# Reshaping a minibinder against TnpV, swap by swap

The target is the TnpV protein from Actinomycetes, or possibly one domain of it.

Target sequence: MNRYGEQAMTHWKEHKPQAFGELENPEEFFTALGEEISTEIETRARELAGQEPDGEGYLQRLQRLNTSRLTAEGEVLRERVLLDVEPDQE

The binder is a helical miniprotein of 91 residues.

Starting sequence: MTAEELLKEALAEAVEALEHLREEGEVSPEHIAEAFNLVFNLVSQENAPSEEVLREAREEFAKFARRAVEAYASEEGYREVVEALRERANS

The two are predicted to dock like this:
């Protein structure tokens, strides 16, 4: 199970205990969810990074990619894990 | 994946970072430290390891980052660090 699956499972145990208790195989469920989240983060990060700017150096490229991935991670985790009933966060 | 596998992948990318910084004339302690941090973050996100694996690999990776930062000032020191990282990544 990746760290996104671990975070989601911890969140469900704390905030959705009834739904958690109804799962037939929690480890399998959160392992799969964690992989989905990871893939969505990668896709979103690629979209946010956009095209490589002209004259970009190596370090500037790493900075851009890192920023894109951190932003994507925050957005995807909010959408897939943290949002329960807060419409302003959708 | 294991902390050893993550560490080796991050070190391989760190070797590329050191070579790119040299080729672009951008070798400094600050640039090396930043490049190592960015490389580790990108490799870690791509692999999405468990929190435990991430913590273990980061601790070991940081030792190599400090070594690279300390070696920046001389051609020989820089070359020796690159070779040490390459050897560890392929071990």
């Amino acid at each position: 199970m990746n760290r996104y699956g671990e975070q989601a499972m911890t969140h469900w145990k704390e905030h959705k205990p009834q739904a958690f208790g109804e799962l037939e195989n929690p480890e399998e469920f959160f392992t799969a969810l964690g992989e989905e989240i990871s893939t969505e983060i990668e896709t979103r990060a690629r979209e946010l990074a956009g095209q490589e700017p002209d004259g970009e150096g190596y370090l500037q490229r790493l900075q851009r990619l890192n920023t894109s991935r951190l932003t994507a991670e925050g957005e995807v985790l909010r959408e897939r894990v943290l949002l329960d009933v807060e419409p302003d966060q959708e | 994946m294991t902390a050893e596998e993550l560490l080796k992948e991050a070190l391989a990318e760190a070797v590329e970072a050191l070579e790119h910084l040299r080729e672009e004339g951008e070798v400094s302690p600050e640039h090396i430290a930043e490049a190592f941090n960015l490389v580790f973050n990108l490799v870690s996100q791509e692999n999405a390891p468990s929190e435990e694996v991430l913590r273990e690999a980061r601790e070991e990776f940081a030792k190599f980052a400090r070594r690279a930062v300390e070696a920046y000032a001389s051609e020989e020191g820089y070359r020796e660090v690159v070779e040490a990282l390459r050897e560890r990544a392929n071990s």

The site on the target has two parts. One is a helix that runs from hydrophobic Y58, L59 and L62 through a more mixed stretch of Q63, L65, N66, R69, L70 and E73. The other is the N-terminal region, including N2, R3, Y4 and E6.

All structures and outcomes here are computational predictions, with no experiment behind them. Each step applies swaps to the parent, the best design so far, and is judged against it. Swaps always refer to binder residues.

## Step 1: A48I and P49A

Making A48I and P49A in the loop after binder helix 2 is predicted to destabilize the complex. Isoleucine keeps alanine's contact with target N2 but loses Y4, while position 49 retains its backbone hydrogen bond to target R3. Binder E51 loses its salt bridge to that arginine, perhaps because the loop sits differently.

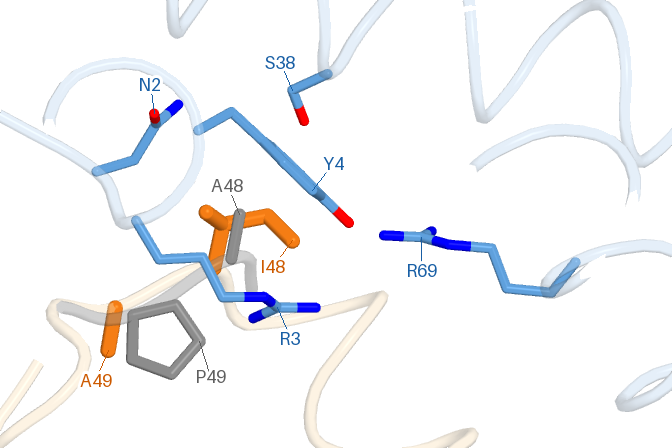
A48I and P49A near target N2, R3 and Y4, with old side chains in gray, new ones in orange and target residues in blue. The close-ups each come from a single predicted structure, whose polar contacts are dashed; the text goes by what most predictions agree on, which may be fewer bonds.

## Step 2: H31V and P49W

H31V with P49W is expected to reduce affinity. On helix 2, valine meets target L59 as histidine does. The loop tryptophan keeps the backbone bond to target R3 but gains nothing for its bulk, and binder E51 again loses its salt bridge. Proline's rigidity may help this loop, though neither replacement is tested alone.

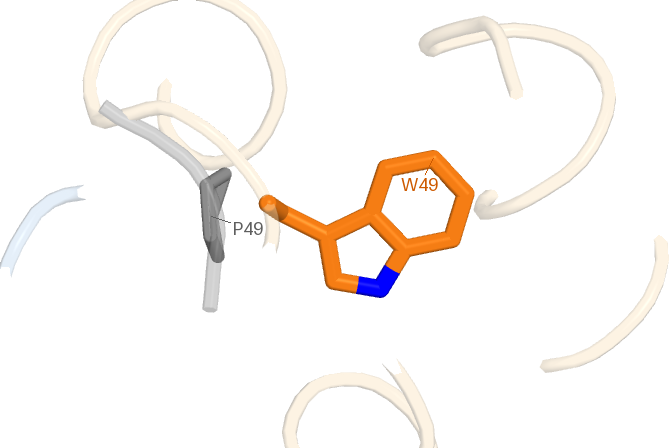
P49W, with no target residue near enough to be drawn.

## Step 3: L38H and A48L

Together, L38H and A48L are predicted to destabilize the complex greatly. Binder L38, on helix 2, lies against target L62, Q63 and N66. Histidine stays in touch with them, now through a backbone hydrogen bond in the case of N66, but its polar ring may suit this partly greasy spot poorly. The loop leucine adds contact with target R3, yet binder E51's salt bridge disappears.

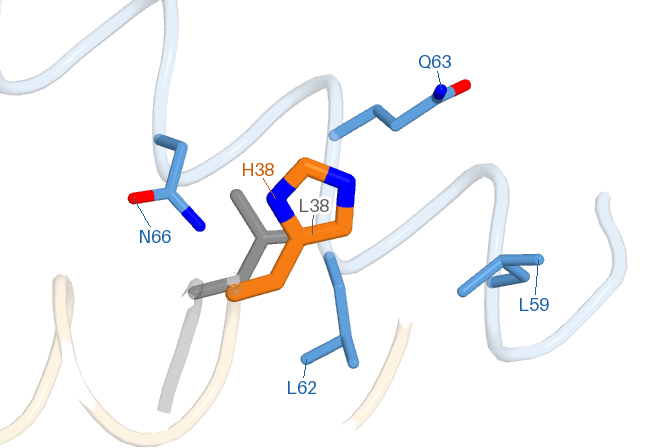
L38H among target L59, L62, Q63 and N66.

## Step 4: E24A and Q45L

E24A and Q45L leave predicted affinity about the same, so the parent stays. On helix 1, alanine gives up contact with target G57 and Y58, including a hydrogen bond to the Y58 backbone. On helix 2, leucine keeps target R69 and trades a hydrogen bond with E73 for contact with L70. The swaps may both be harmless, or may offset each other.

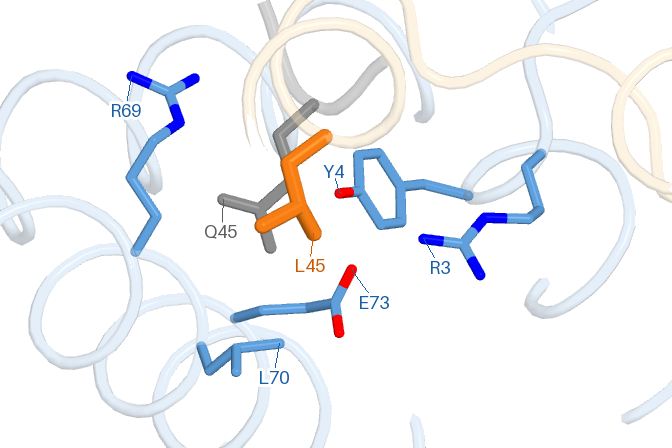
Q45L beside target R69, L70 and E73.

## Step 5: A17L and E51A

A large drop in affinity is expected from A17L with E51A. Position 17 on helix 1 touches target Y58 either way. The clearer loss is on helix 3, where E51 makes a salt bridge to target R3 and a backbone hydrogen bond to E6, while alanine hardly reaches either. This probably loosens the hold on the target's N-terminus, although the larger leucine could contribute.

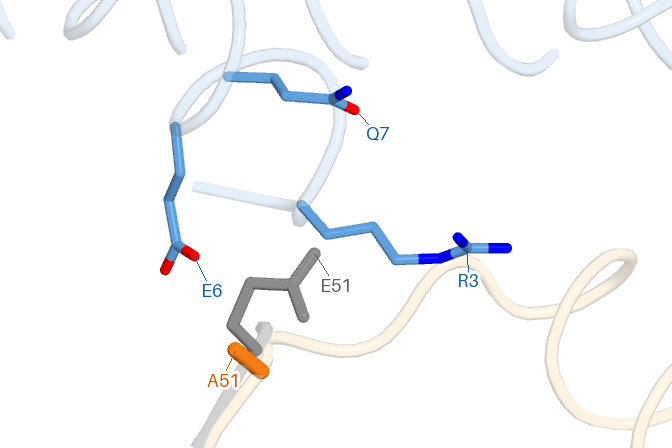
E51A with target R3, E6 and Q7.

## Step 6: E24M and E51R

The pair E24M and E51R is predicted to strongly destabilize the complex. Methionine lets go of target G57 and Y58, a loss tolerated in step 4. Suspicion therefore falls on the arginine, which puts a positive charge near target R3, loses the salt bridge and only grazes E6.

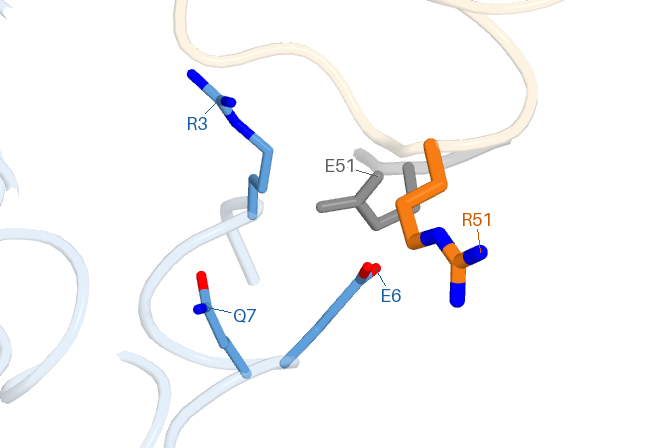
E51R with target R3, E6 and Q7.

## Step 7: H20I and L54W

With H20I and L54W, predicted stability is essentially unchanged, and the parent is retained. Isoleucine on helix 1 takes over histidine's contact with target Y58. Tryptophan on helix 3 loses leucine's faint touch on target R3. Binder E51's salt bridge also goes, a caution against blaming the earlier setbacks on that bridge alone.

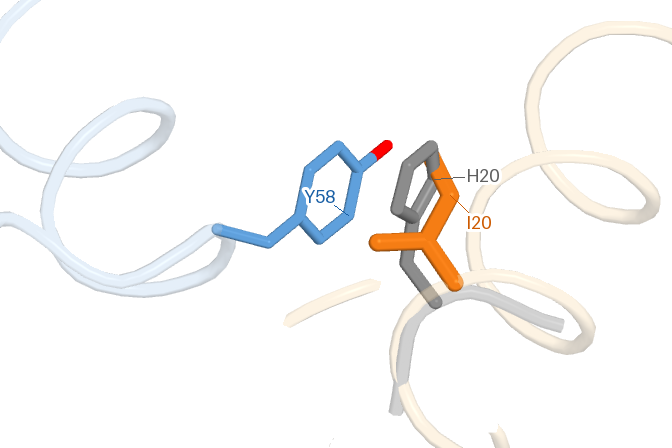
H20I next to target Y58.

## Step 8: E34L and Q45F

E34L and Q45F, both on helix 2, are predicted to stabilize the complex, and this design becomes the parent. Leucine keeps target L59 but forfeits glutamate's hydrogen bond to Q63. Phenylalanine gives up the hydrogen bond to target E73 and rests against R69, L70 and E73. Binder N41 and the backbone of L38 also gain hydrogen bonds to target N66.

A flat ring can cover both a leucine and the carbon stems of charged residues. That plausibly explains the gain, but the swaps are not tested separately.

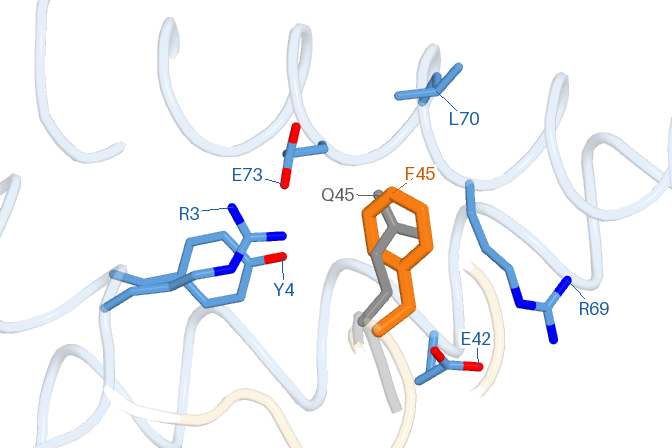
Q45F with nearby target residues, including R69, L70 and E73.

## Step 9: L38V and F45N

Introducing L38V and F45N is expected to reduce affinity sharply. The shorter valine loses target Q63 and the backbone bond to N66. Asparagine forms hydrogen bonds with target R3 and R69 but abandons L70 and E73. Binder N41 and L42 also lose hold of target N66. The new polar bonds apparently cannot repay these losses.

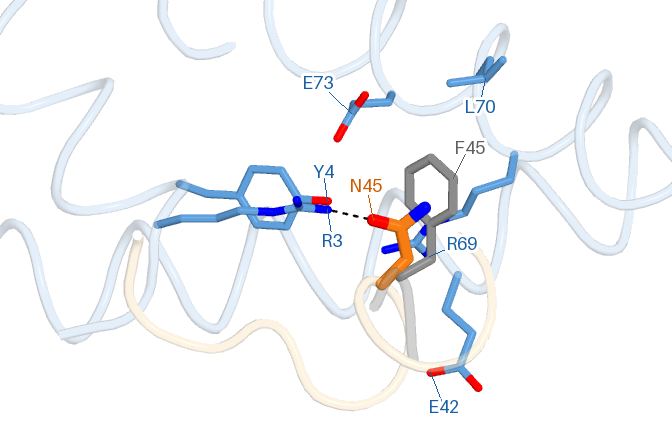
F45N amid target R3, R69, L70 and E73.

## Step 10: E26D and L38F

No clear change in affinity is predicted for E26D with L38F, and neither is kept. Loop position 26 only skims target L59 with either acid. Phenylalanine preserves leucine's contacts with target L62, Q63 and N66 and adds L59, though the backbone bond to N66 goes. A nonpolar ring of this size seems acceptable here.

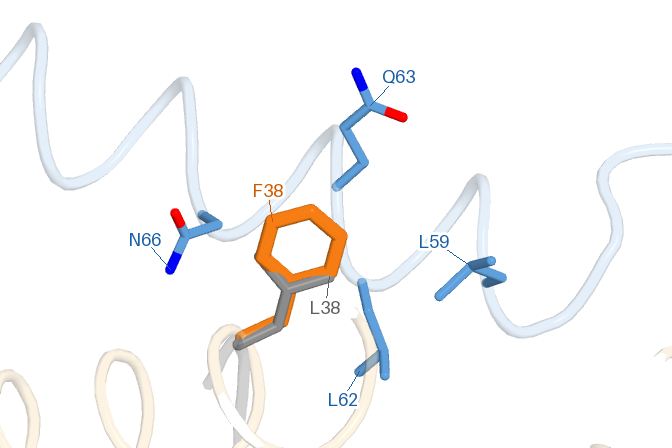
L38F among target L59, L62, Q63 and N66.

## Step 11: H20Y and L42P

H20Y plus L42P is predicted to destabilize the complex severely. Tyrosine maintains the contact with target Y58. Proline loses leucine's contacts with target L65, N66 and R69, making a backbone hydrogen bond to R3 instead as the whole binder shifts. Binder E24 parts from target Y58, and binder F45 from target R69. Proline lacks the amide hydrogen that a helix relies on, so distortion of helix 2 is a likely cause.

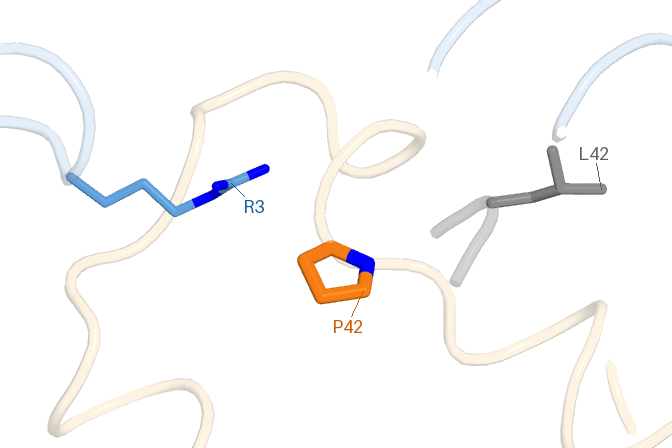
L42P near target R3, with the old binder overlaid on the new pose.

## Step 12: L38V and L54M

Affinity is expected to fall with L38V and L54M. Valine again loses target Q63 and the backbone bond to N66, while binder L34 leaves target L59 and binder N41 loses its hydrogen bond. Methionine makes fuller contact with target R3 than leucine does. The setback is milder than in step 9, which hints that F45N adds to the cost there.

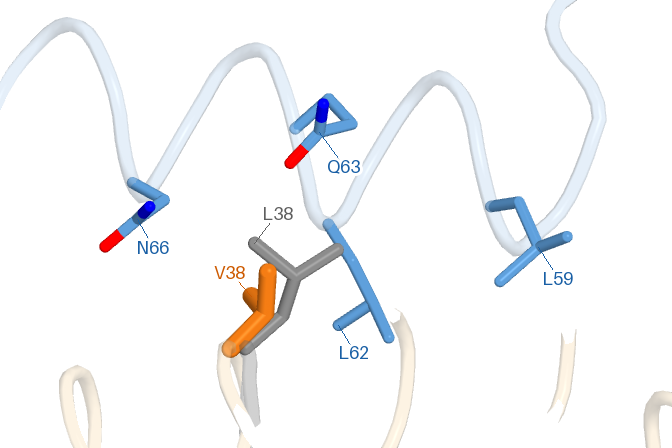
L38V facing target L59, L62, Q63 and N66.

## Step 13: E16W and H20I

The helix 1 swaps E16W and H20I are predicted to leave stability much as it is, so the parent stands. Glutamate only brushes target Y58, and tryptophan finds no lasting partner. Isoleucine again holds histidine's contact with that tyrosine, suggesting that binder position 20 does not depend on histidine's particular chemistry.

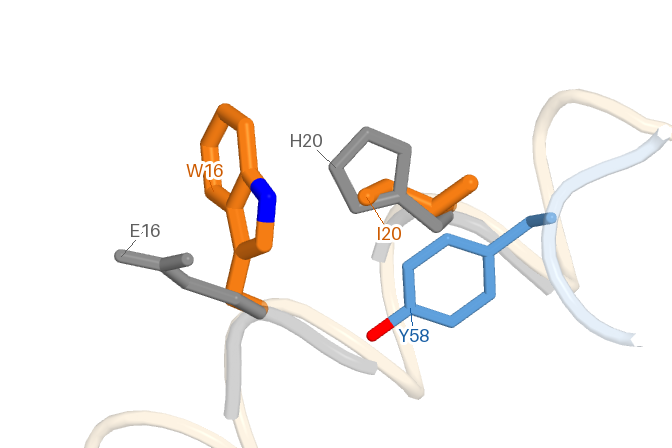
H20I and E16W shown with target Y58.

## Step 14: A17I and L38W

Combining A17I with L38W is expected to reduce affinity. Both side chains reach farther: isoleucine adds target L62 to Y58, and tryptophan adds L59. However, position 38 loses its backbone bond, binder L34 loses target L59, and binder L42 loses target N66. The extra bulk may be holding neighboring residues away from the target.

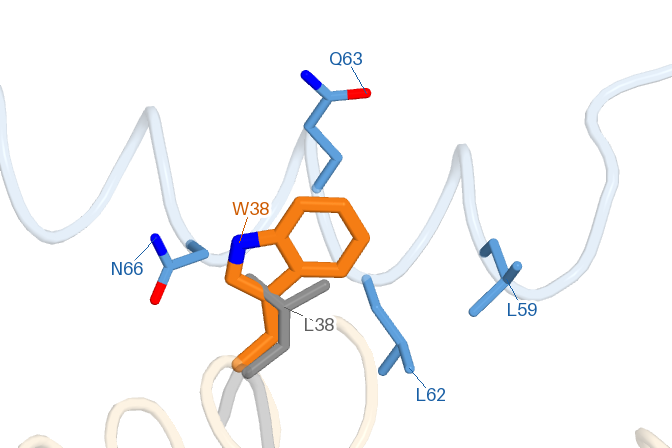
L38W among target L59, L62, Q63 and N66.

## Step 15: A17V and F45N

A17V and F45N are predicted to destabilize the complex by a wide margin. Valine touches target Y58 just as alanine does. Asparagine again bonds to target R3 and stays near R69 while losing L70 and E73, and binder N41 loses its bond to target N66. A second large setback involving F45N supports the inference that the ring matters.

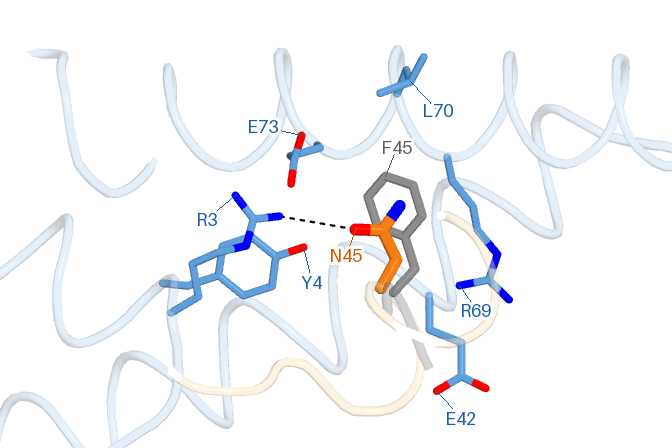
F45N with target R3, R69, L70 and E73.

## Step 16: E9K and S50P

E9K with S50P is expected to enhance affinity, and both pass into the new parent. The contacts do not explain why. Position 9 on helix 1 has no consistent target partner, and loop position 50 stays at the fringe of target M1, N2, R3 and E6. Elsewhere, binder L42 gains target L62, and binder L38 loses its backbone bond to target N66. Proline might steady the entry to helix 3, or lysine might improve the charge balance.

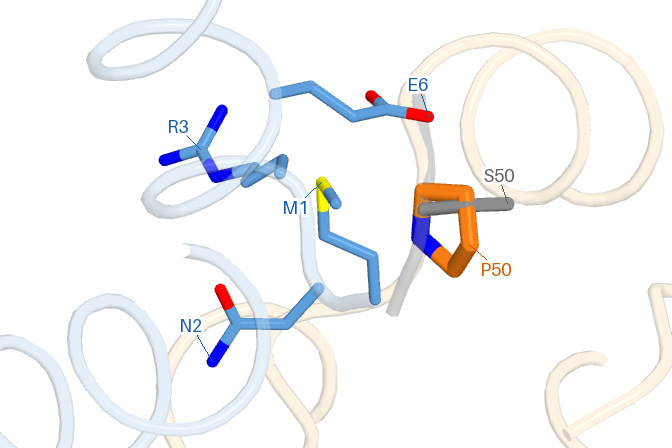
S50P near target M1, N2, R3 and E6.

## Step 17: L21R and P50Y

For L21R and P50Y, the prediction is a much less stable complex. Arginine on helix 1 loses leucine's hydrophobic contact with target L59. Tyrosine engages target M1, N2 and E6 more closely than proline and hydrogen-bonds to the M1 backbone, but binder E51 loses its backbone bond to target E6. A charge beside a greasy patch, a disturbed loop, or both could be responsible.

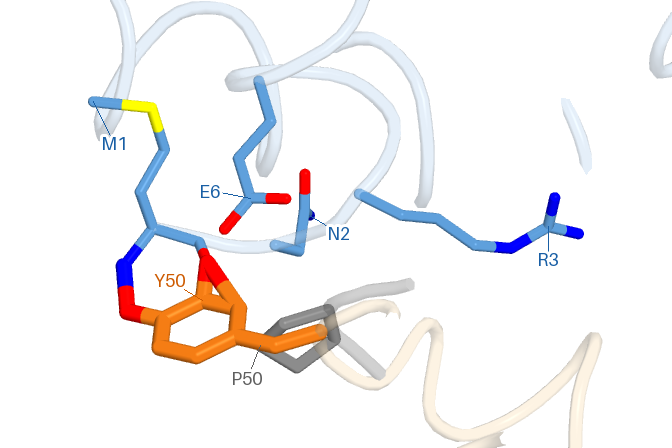
P50Y near target M1, N2, R3 and E6.

## Step 18: E13W and N41Y

E13W and N41Y are expected to reduce affinity greatly, leaving the parent in place. Before and after, position 13 on helix 1 scarcely meets target Y58, and position 41 on helix 2 scarcely meets target N66. Binder L42 loses target L62, while binder E24 gains target G57. These modest changes do not account for so large an effect.

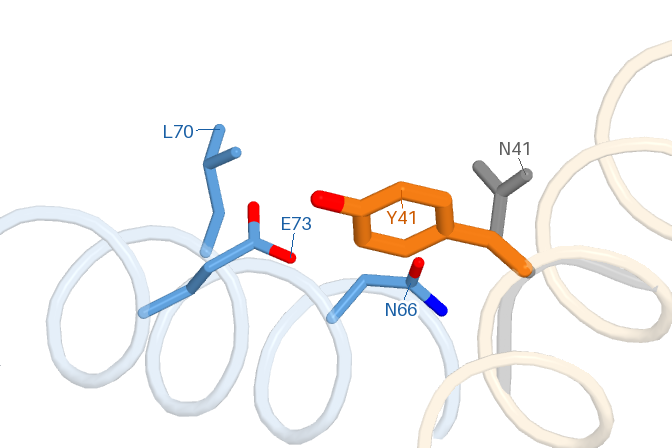
N41Y with target N66, L70 and E73.

## The resulting design

The best design is the one from step 16, carrying E9K, E34L, Q45F and S50P. It is predicted to form a far more stable complex than the starting binder, and its interface is modelled with confidence.

Final sequence: MTAEELLKKALAEAVEALEHLREEGEVSPEHIALAFNLVFNLVSFENAPPEEVLREAREEFAKFARRAVEAYASEEGYREVVEALRERANS

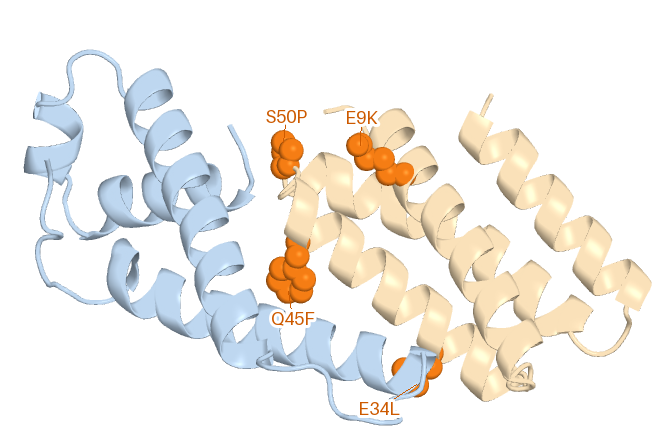
The whole final complex, with the target in pale blue, the binder in pale orange and side chains that differ from the start as orange spheres.

## What TnpV wants from a binder

The predictions favor a nonpolar face on binder helix 2. At position 38, against target L62, Q63 and N66, leucine serves well and phenylalanine is tolerated. Leucine at 42 covers target L62, L65 and N66, and phenylalanine at 45 spans R69, L70 and E73.

At one end of the interface, binder A17, H20, L21, E24 and H31 surround target Y58 and L59. Position 20 also accepts isoleucine, whereas larger residues at 17 and arginine at 21 appear only in pairs that fare worse. At the other end, the predictions favor binder A48 beside target N2 and Y4, a loop with prolines at 49 and 50, and glutamate at 51 to engage target R3 and E6.

Because all swaps come in pairs, individual blame is tentative. Still, the predictions argue against valine, histidine or tryptophan at binder position 38, proline at 42, asparagine at 45, and alanine or arginine at 51. Large aromatics at the edge of the interface bring no predicted benefit, even when they add contacts.